Engineer: The starting design is a 90-residue minibinder against a DUF4468 domain-containing protein from Bacteroidales.

Target: MLLGSIYAQSSKKEDKNRDVLSEFEEMKKNFSESESEWVFSKIVTAENKSKEDIYNKALEVLADIYKDSKDVIQNKDKEAGLIVGKGFIDSDIRTINWASICRNRCWHLIKIEIKEGKYRISITVNSVWNETGADLRHPFKGTEYKLSNFYPYWKDCKPKHRITSFDNLKFVYDSSMGIIRNLEEEISKKLASNDNW

Starting design: SNWEDLSDEENKIVFALMLLKEELVIIMFLVNALLDKIKKGELTPQETEDFAEFIIGEFKEVIKDTKDKEFKAEAKQKYKDFLEKYKALQ

Modelled complex:
């Protein structure tokens, strides 16, 4: 049964030639490399909202989203319009083959820069962990892959490794873009409810 | 720390080797899981055979793909050890 599912996944070898290179080039349009890290950012217009209102709501959103996380906010400065936080994301744990479970994990820096009527959300990531374990009761084994040091060469690997390396990069991309989208949506909601006050 | 001292081609080889070493760790994880499940009677005979053949295939690919002599020797030794333990449980 499980092997049949695994072979069904493996029998899609033609899909292994998925154009991950073209997909990566589209992804690169939405982030930049800066020194040893990837930076994702978005400038959001908050028409008719003061710097102070945006700051307070952004801080509130970060506290709400990371309520169960320890010490996400690293630095804040209302006058400078700056909030800096640190977050951590695990992928869902998934079964790979017979007995293995895996997940990706990454730390990211969150920066929100605020001006009158607008703000910029930035997510910075420098590495991703690829971890594998037998089950939740066993220690995970994994490797930290530095984005700027190890991943420049992923395109030149054999197709199998190119695809698995790309999947790690895609986790970083999807999670970072998702964080930006979620923060933008939640801050916008908070700012809108303030108007109905 | 010596990435600047290596050619692009050498760096590609180092990165590829790193990925193969990660695969070997995962393979050994699967070996331990298969052997434990056999001892506990958690697999049918067909499931056991299929699981073992998957592990064998993974070993063979890693051994075939690496050009690093020391790593290849390590992978071959772990493969041999697996086959001996698996046969002893049959």
């Amino acid at each position: 049964m499980l092997l049949g599912s695994i072979y069904a996944q493996s029998s899609k070898k033609e899909d292994k030639n998925r154009d991950v290179l073209s997909e990566f080039e589209e992804m690169k349009k939405n982030f930049s490399e800066s020194e040893s890290e990837w930076v994702f950012s978005k400038i959001v217009t908050a028409e008719n909202k003061s710097k102070e209102d945006i700051y307070n709501k952004a801080l509130e959103v970060l506290a709400d989203i990371y309520k169960d996380s320890k010490d996400v906010i690293q630095n804040k400065d209302k006058e400078a319009g700056l909030i800096v936080g640190k977050g951590f994301i695990d992928s869902d744990i998934r079964t790979i083959n017979w007995a293995s479970i895996c997940r990706n994990r990454c730390w990211h820096l969150i920066k929100i820069e605020i001006k009158e009527g607008k703000y910029r959300i930035s997510i910075t990531v420098n590495s991703v962990w690829n971890e594998t374990g037998a089950d939740l009761r066993h220690p995970f084994k994994g490797t930290e892959y530095k984005l700027s040091n190890f991943y420049p060469y992923w395109k030149d690997c054999k197709p199998k490794h190119r695809i698995t390396s790309f999947d790690n990069l895609k986790f970083v991309y999807d999670s970072s873009m998702g964080i930006i989208r979620n923060l933008e949506e939640e801050i916008s909601k908070k700012l809108a409810s303030n108007d109905n006050w | 720390s010596n990435w600047e001292d290596l050619s692009d081609e050498e760096n590609k080889i180092v990165f590829a080797l790193m990925l193969l070493k990660e695969e070997l760790v995962i393979i050994m994880f699967l070996v331990n899981a298969l052997l434990d499940k056999i001892k506990k009677g958690e697999l049918t005979p067909q499931e056991t055979e299929d699981f073992a053949e998957f592990i064998i295939g993974e070993f063979k690919e890693v051994i075939k793909d690496t050009k690093d002599k020391e790593f290849k020797a390590e992978a071959k030794q772990k493969y041999k050890d697996f086959l001996e333990k698996y046969k002893a449980l049959q």

How does it sit?

Analyst: All structures and outcomes here are computed predictions, with nothing measured experimentally. On the binder's first helix, F15, M18 and L19 gather around target Y145, while F29 lies over target T132 to A134. On its second, F51 and F54 meet target W98, and E58, E61 and D65 pair with target K160 or K158.

Engineer: With that as the parent sequence, do the binder edits I to L at position 26 and E to A at position 61 improve or spoil predicted binding?

Analyst: They tend to spoil it. Binder I26 rests on target T132 and binder E61 pairs with target K160, but the variant has no reliable placement. Either altered branching or the lost charge could be responsible.

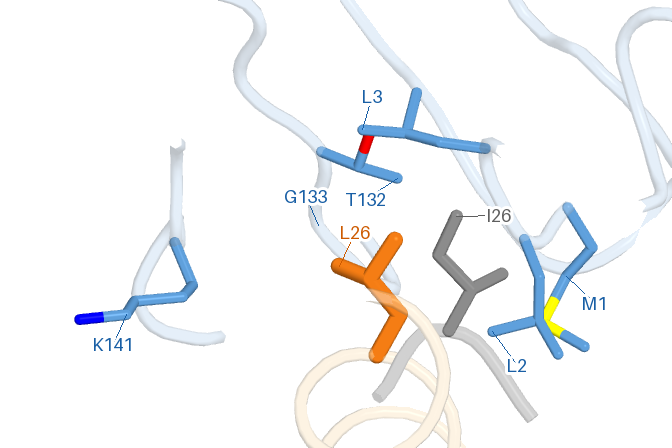
I to L at position 26 near target T132, G133 and K141, with the old side chain gray, the new one orange and target residues blue. Throughout, dashed lines are the polar contacts of just the one model drawn; the discussion ignores those that don't recur across predictions.

Engineer: Would K to R at position 12 with L to Y at position 30 improve our hit?

Analyst: No, a predicted setback. Binder K12 forms a salt bridge with target D156, and binder L30 touches target N97. The bulkier replacements may fit poorly, but their contacts are uncertain.

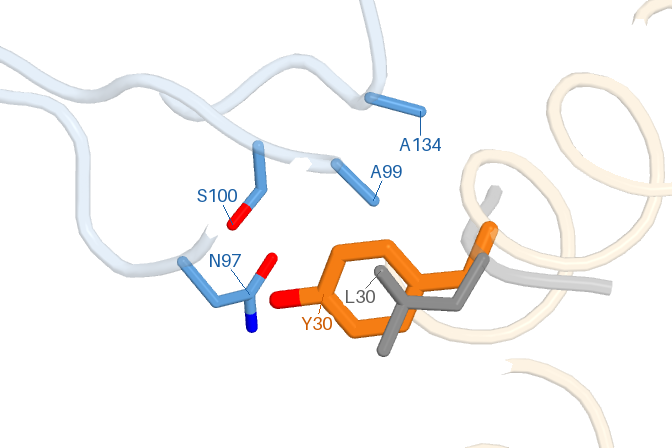
L to Y at position 30, beside target N97, A99 and S100.

Engineer: Tell me if M to I at position 18 with E to R at position 23 compromises modelled binding.

Analyst: Yes, it does. Binder M18 lies against target Y145 and F150, while binder E23 engages target K160 and H161. No dependable pose emerges; arginine might repel that lysine, though either edit could be at fault.

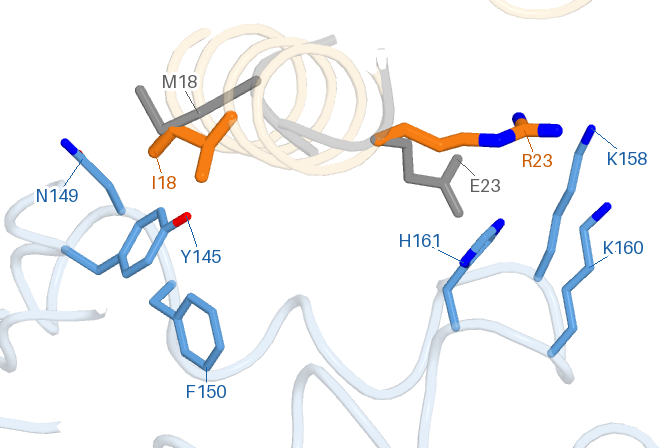
M to I at position 18 and E to R at position 23, with target Y145, F150, K160 and H161.

Engineer: Would E to D at position 23 be expected to mature affinity?

Analyst: No, predicted affinity erodes. Aspartate keeps the charge but is one carbon shorter, so it may miss the salt bridge to target K160 and hydrogen bond to target H161. The pose is too uncertain to confirm that.

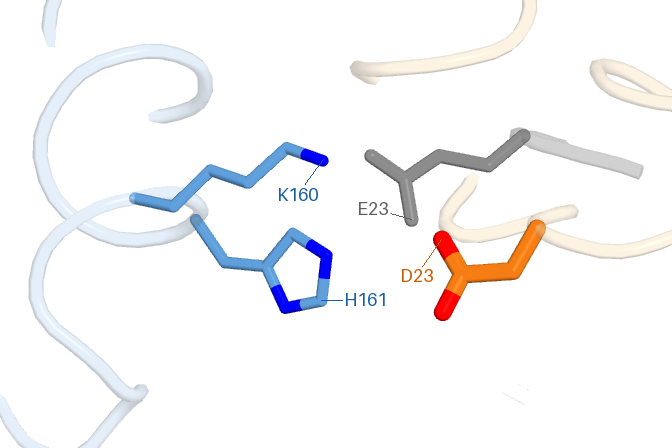
E to D at position 23, laid onto the earlier pose beside target K160 and H161.

Engineer: Does L to P at position 19 help or hurt?

Analyst: It tends to hurt predicted binding. Binder L19 contacts target Y145 and H161, and the variant finds no clear seat. Proline lacks a backbone amide hydrogen and probably disturbs the first helix.

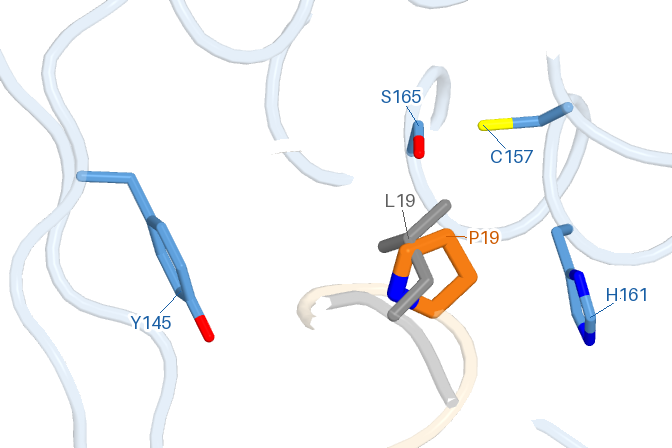
L to P at position 19, near target Y145 and H161.

Engineer: Would swapping in E to D at position 22 be an improvement?

Analyst: No, a computed step back. Binder E22 only grazes target N130, T143 and Y145. A shorter acid may fall out of reach, though its placement is unresolved.

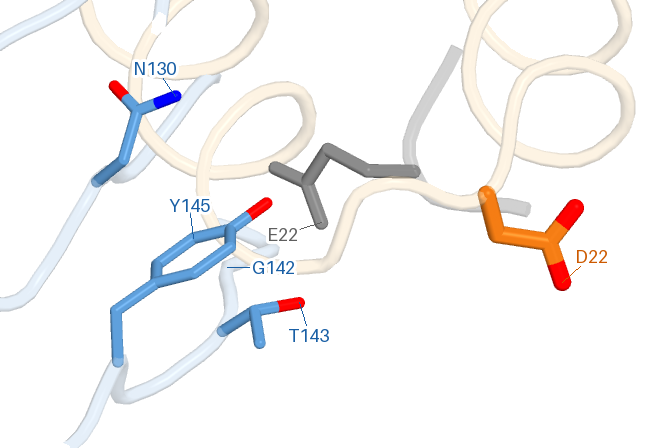
E to D at position 22, overlaid on the earlier pose with target N130, T143 and Y145.

Engineer: Does F to K at position 51 compromise predicted binding?

Analyst: It doesn't; it strengthens it greatly in the prediction, and this becomes the parent sequence. Lysine still lies against target W98, but the binder shifts. Binder F15 and M18 gain target N149, and binder E23 gains target I6, while binder L20, I26 and F54 leave target H161, T132 and W98, respectively. Lysine's flexible chain and positive tip can both suit an aromatic ring, which may allow the new seating.

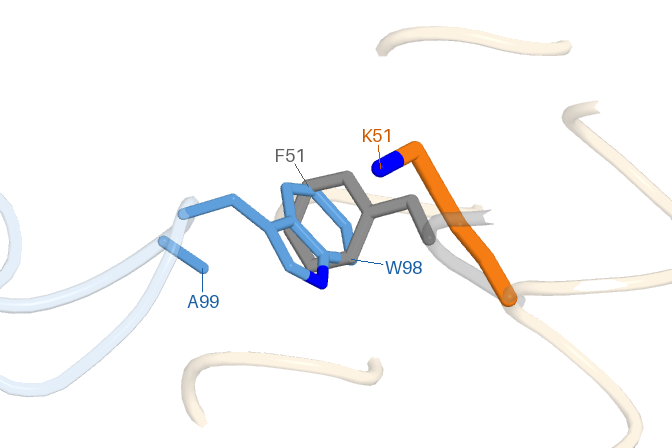
F to K at position 51, beside target W98 and A99.

Engineer: Would K to W at position 51 count as affinity-maturing in the model?

Analyst: No, predicted affinity drops sharply. Lysine's contact with target W98 gives way to an uncertain pose. With phenylalanine also inferior, this site seems to disfavor bulky rings.

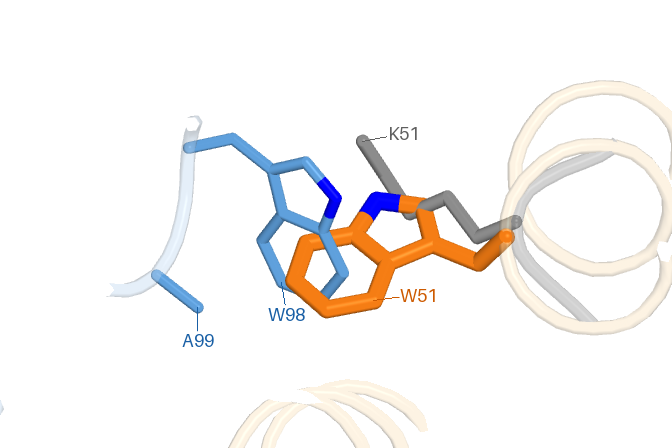
K to W at position 51, laid onto the earlier pose near target W98 and A99.

Engineer: Do E to F at position 22 and I to L at position 26 improve or spoil the design?

Analyst: They spoil predicted binding badly. In the parent sequence, binder E22 now hydrogen-bonds to target N130 and Y145; phenylalanine touches N130 but cannot make those bonds. Binder L26 keeps target I96 and trades target I6 and Y7 for T132. The lost bonds are a plausible cause, though the edits are not separated.

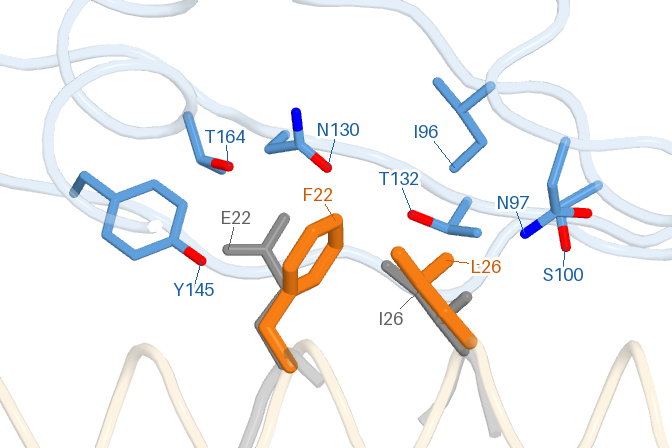
E to F at position 22 and I to L at position 26, with target I96, N130, T132 and Y145.

Engineer: Would L to M at position 30 give a better hit?

Analyst: No, it's predicted to be a lateral change, so leucine stays. Both side chains cover target N97, W98 and A99. Binder L20 regains target H161, while binder contacts with target I6 and Y7 drop away.

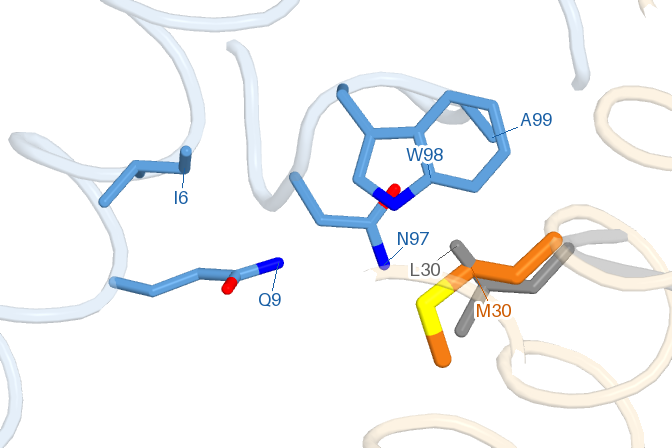
L to M at position 30, against target N97, W98 and A99.

Engineer: Tell me if E to L at position 22 compromises the design.

Analyst: Yes, predicted binding suffers severely. Leucine merely brushes target N130 and Y145, and binder F15 also loses target Y145. This single edit supports the inference that glutamate's hydrogen bonds matter.

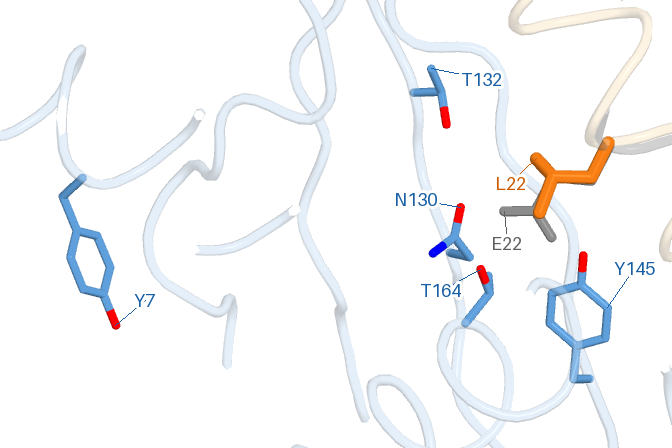
E to L at position 22, among target N130, T132, Y145 and T164.

Engineer: Would F to D at position 15 with E to K at position 22 mature modelled affinity?

Analyst: No, it is expected to erode steeply. Binder F15 nestles among target Y145, F150, Y153 and W154, where a charge would probably be costly, and lysine cannot accept hydrogen bonds as binder E22 does. The variant has no trustworthy pose, and either edit could explain that.

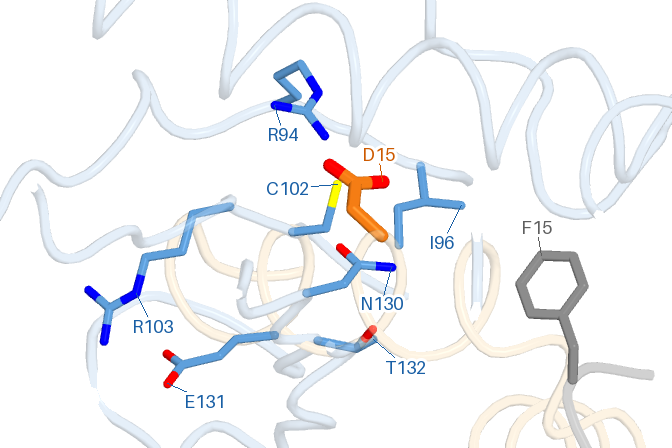
F to D at position 15, overlaid on the earlier pose, with target R94, I96, N130 and T132 drawn.

Engineer: Does N to R at position 11 tend to improve or spoil predicted binding?

Analyst: It tends to improve it, and the edit joins the parent sequence. Asparagine's hydrogen bond to target Y153 disappears, and arginine only skims target E35. Those contacts don't explain the gain. It may be indirect, since binder W3 now touches and hydrogen-bonds to target S148.

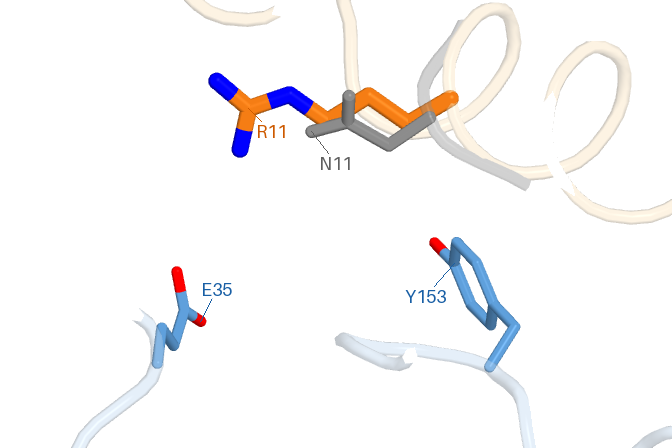
N to R at position 11, with target E35 and Y153.

Engineer: Would F to Y at position 29 with F to E at position 54 improve our hit?

Analyst: Yes, a predicted improvement, and both carry forward. Binder Y29 keeps the ring's contacts with target S100 and T132 to A134, adding hydrogen bonding to T132, including its backbone. Binder position 54 trades contact with target G4 and I6 for a hydrogen bond to target W98. Either new polar group could contribute.

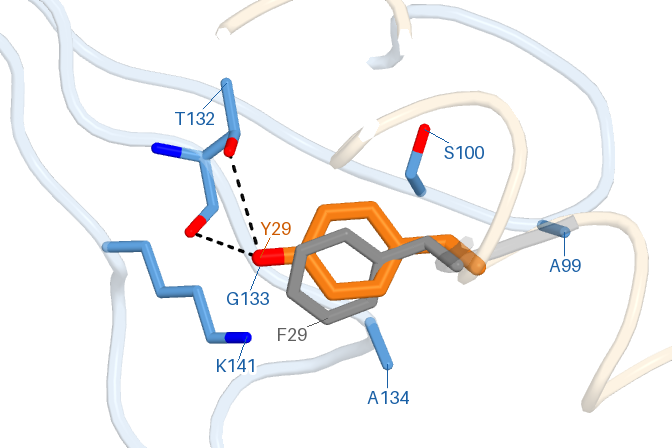
F to Y at position 29, beside target S100, T132, G133 and A134.

Engineer: Does I to S at position 26 compromise the design?

Analyst: Yes, modelled binding weakens. Serine hydrogen-bonds to target N97 but gives up isoleucine's packing against target I96 and T132. Binder E22 gains target T143, while binder Y29 loses a hydrogen bond to target T132. The new polar contacts apparently cannot replace the nonpolar bulk.

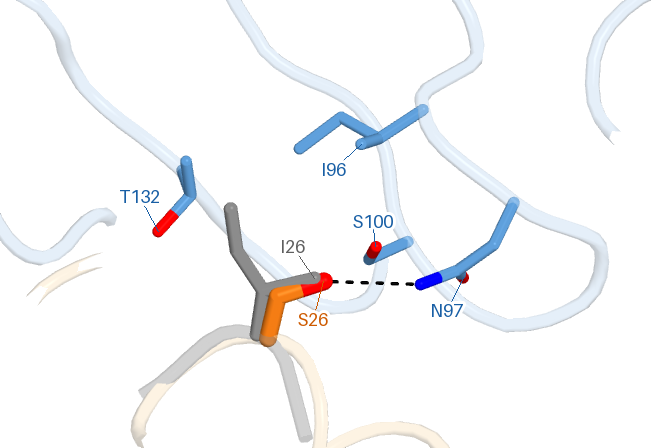
I to S at position 26, near target I96, N97 and T132.

Engineer: Would W to H at position 3 with E to W at position 23 be expected to mature affinity?

Analyst: No, predicted affinity stays about flat, and the parent sequence stands. Histidine in the binder's loop lets go of target S148 and N149. Binder W23 lies against target K160 and H161 without glutamate's salt bridge or hydrogen bond. Packing may substitute for those, or the edits may offset each other.

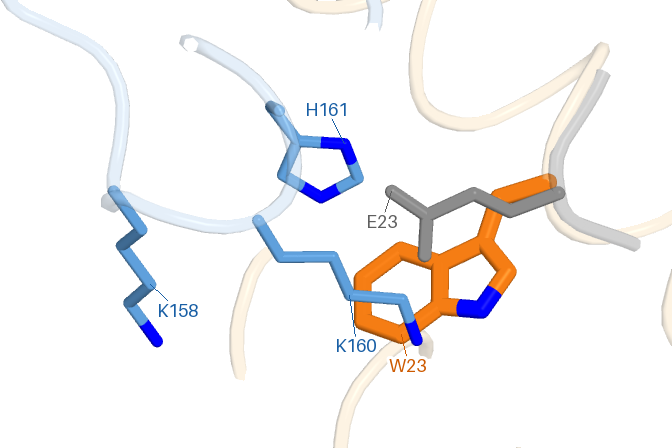
E to W at position 23, with target K158, K160 and H161.

Engineer: Do K to E at position 51 and E to D at position 54 help or hurt?

Analyst: They hurt predicted binding greatly. Binder E51 still meets target W98, but binder D54 loses the hydrogen bond to it, and binder A33 and K37 lose contact with that ring. Charge reversal, shorter reach or both may be responsible.

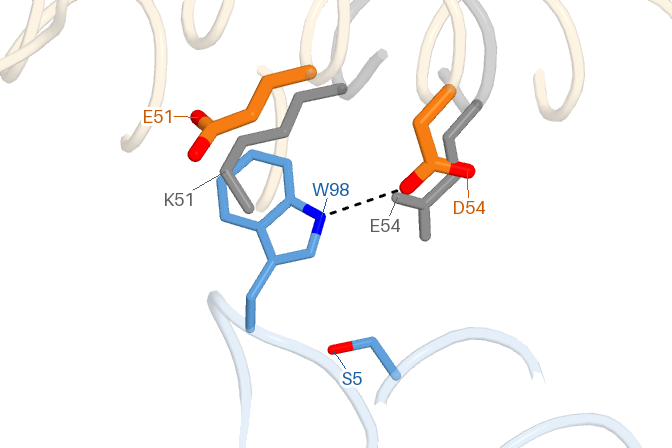
K to E at position 51 and E to D at position 54, near target S5 and W98.

Engineer: Which design ranks best overall?

Analyst: The one combining N to R at position 11, F to Y at position 29, F to K at position 51 and F to E at position 54. It ranks far above the start, with a confidently predicted interface.

Final design: SNWEDLSDEERKIVFALMLLKEELVIIMYLVNALLDKIKKGELTPQETEDKAEEIIGEFKEVIKDTKDKEFKAEAKQKYKDFLEKYKALQ

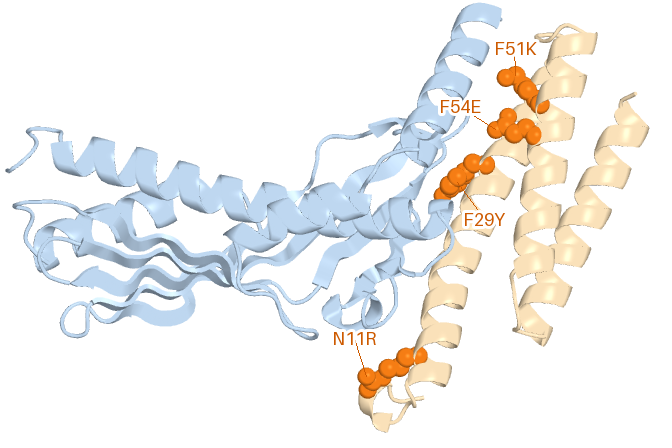
The final complex, with the target pale blue, the binder pale orange and side chains that differ from the start as orange spheres.

Engineer: What does this target want from a binder?

Analyst: On the first helix, the predictions favor nonpolar F15, M18 and L19 around target Y145, and a glutamate at binder position 22 to reach target N130 and Y145. They favor isoleucine at binder position 26 against target I96, and leucine or methionine at 30. Target W98 is best served by lysine at binder position 51. Binder Y29 and E54, favored as a pair, add hydrogen bonds to target T132 and W98. Acids on the second helix complement target K158 and K160, while binder R11 seems to help indirectly.

In the binder, the predictions argue against aromatic rings at 51, proline at 19, serine at 26, shortened acids at 22 or 23, and a nonpolar side chain at 22.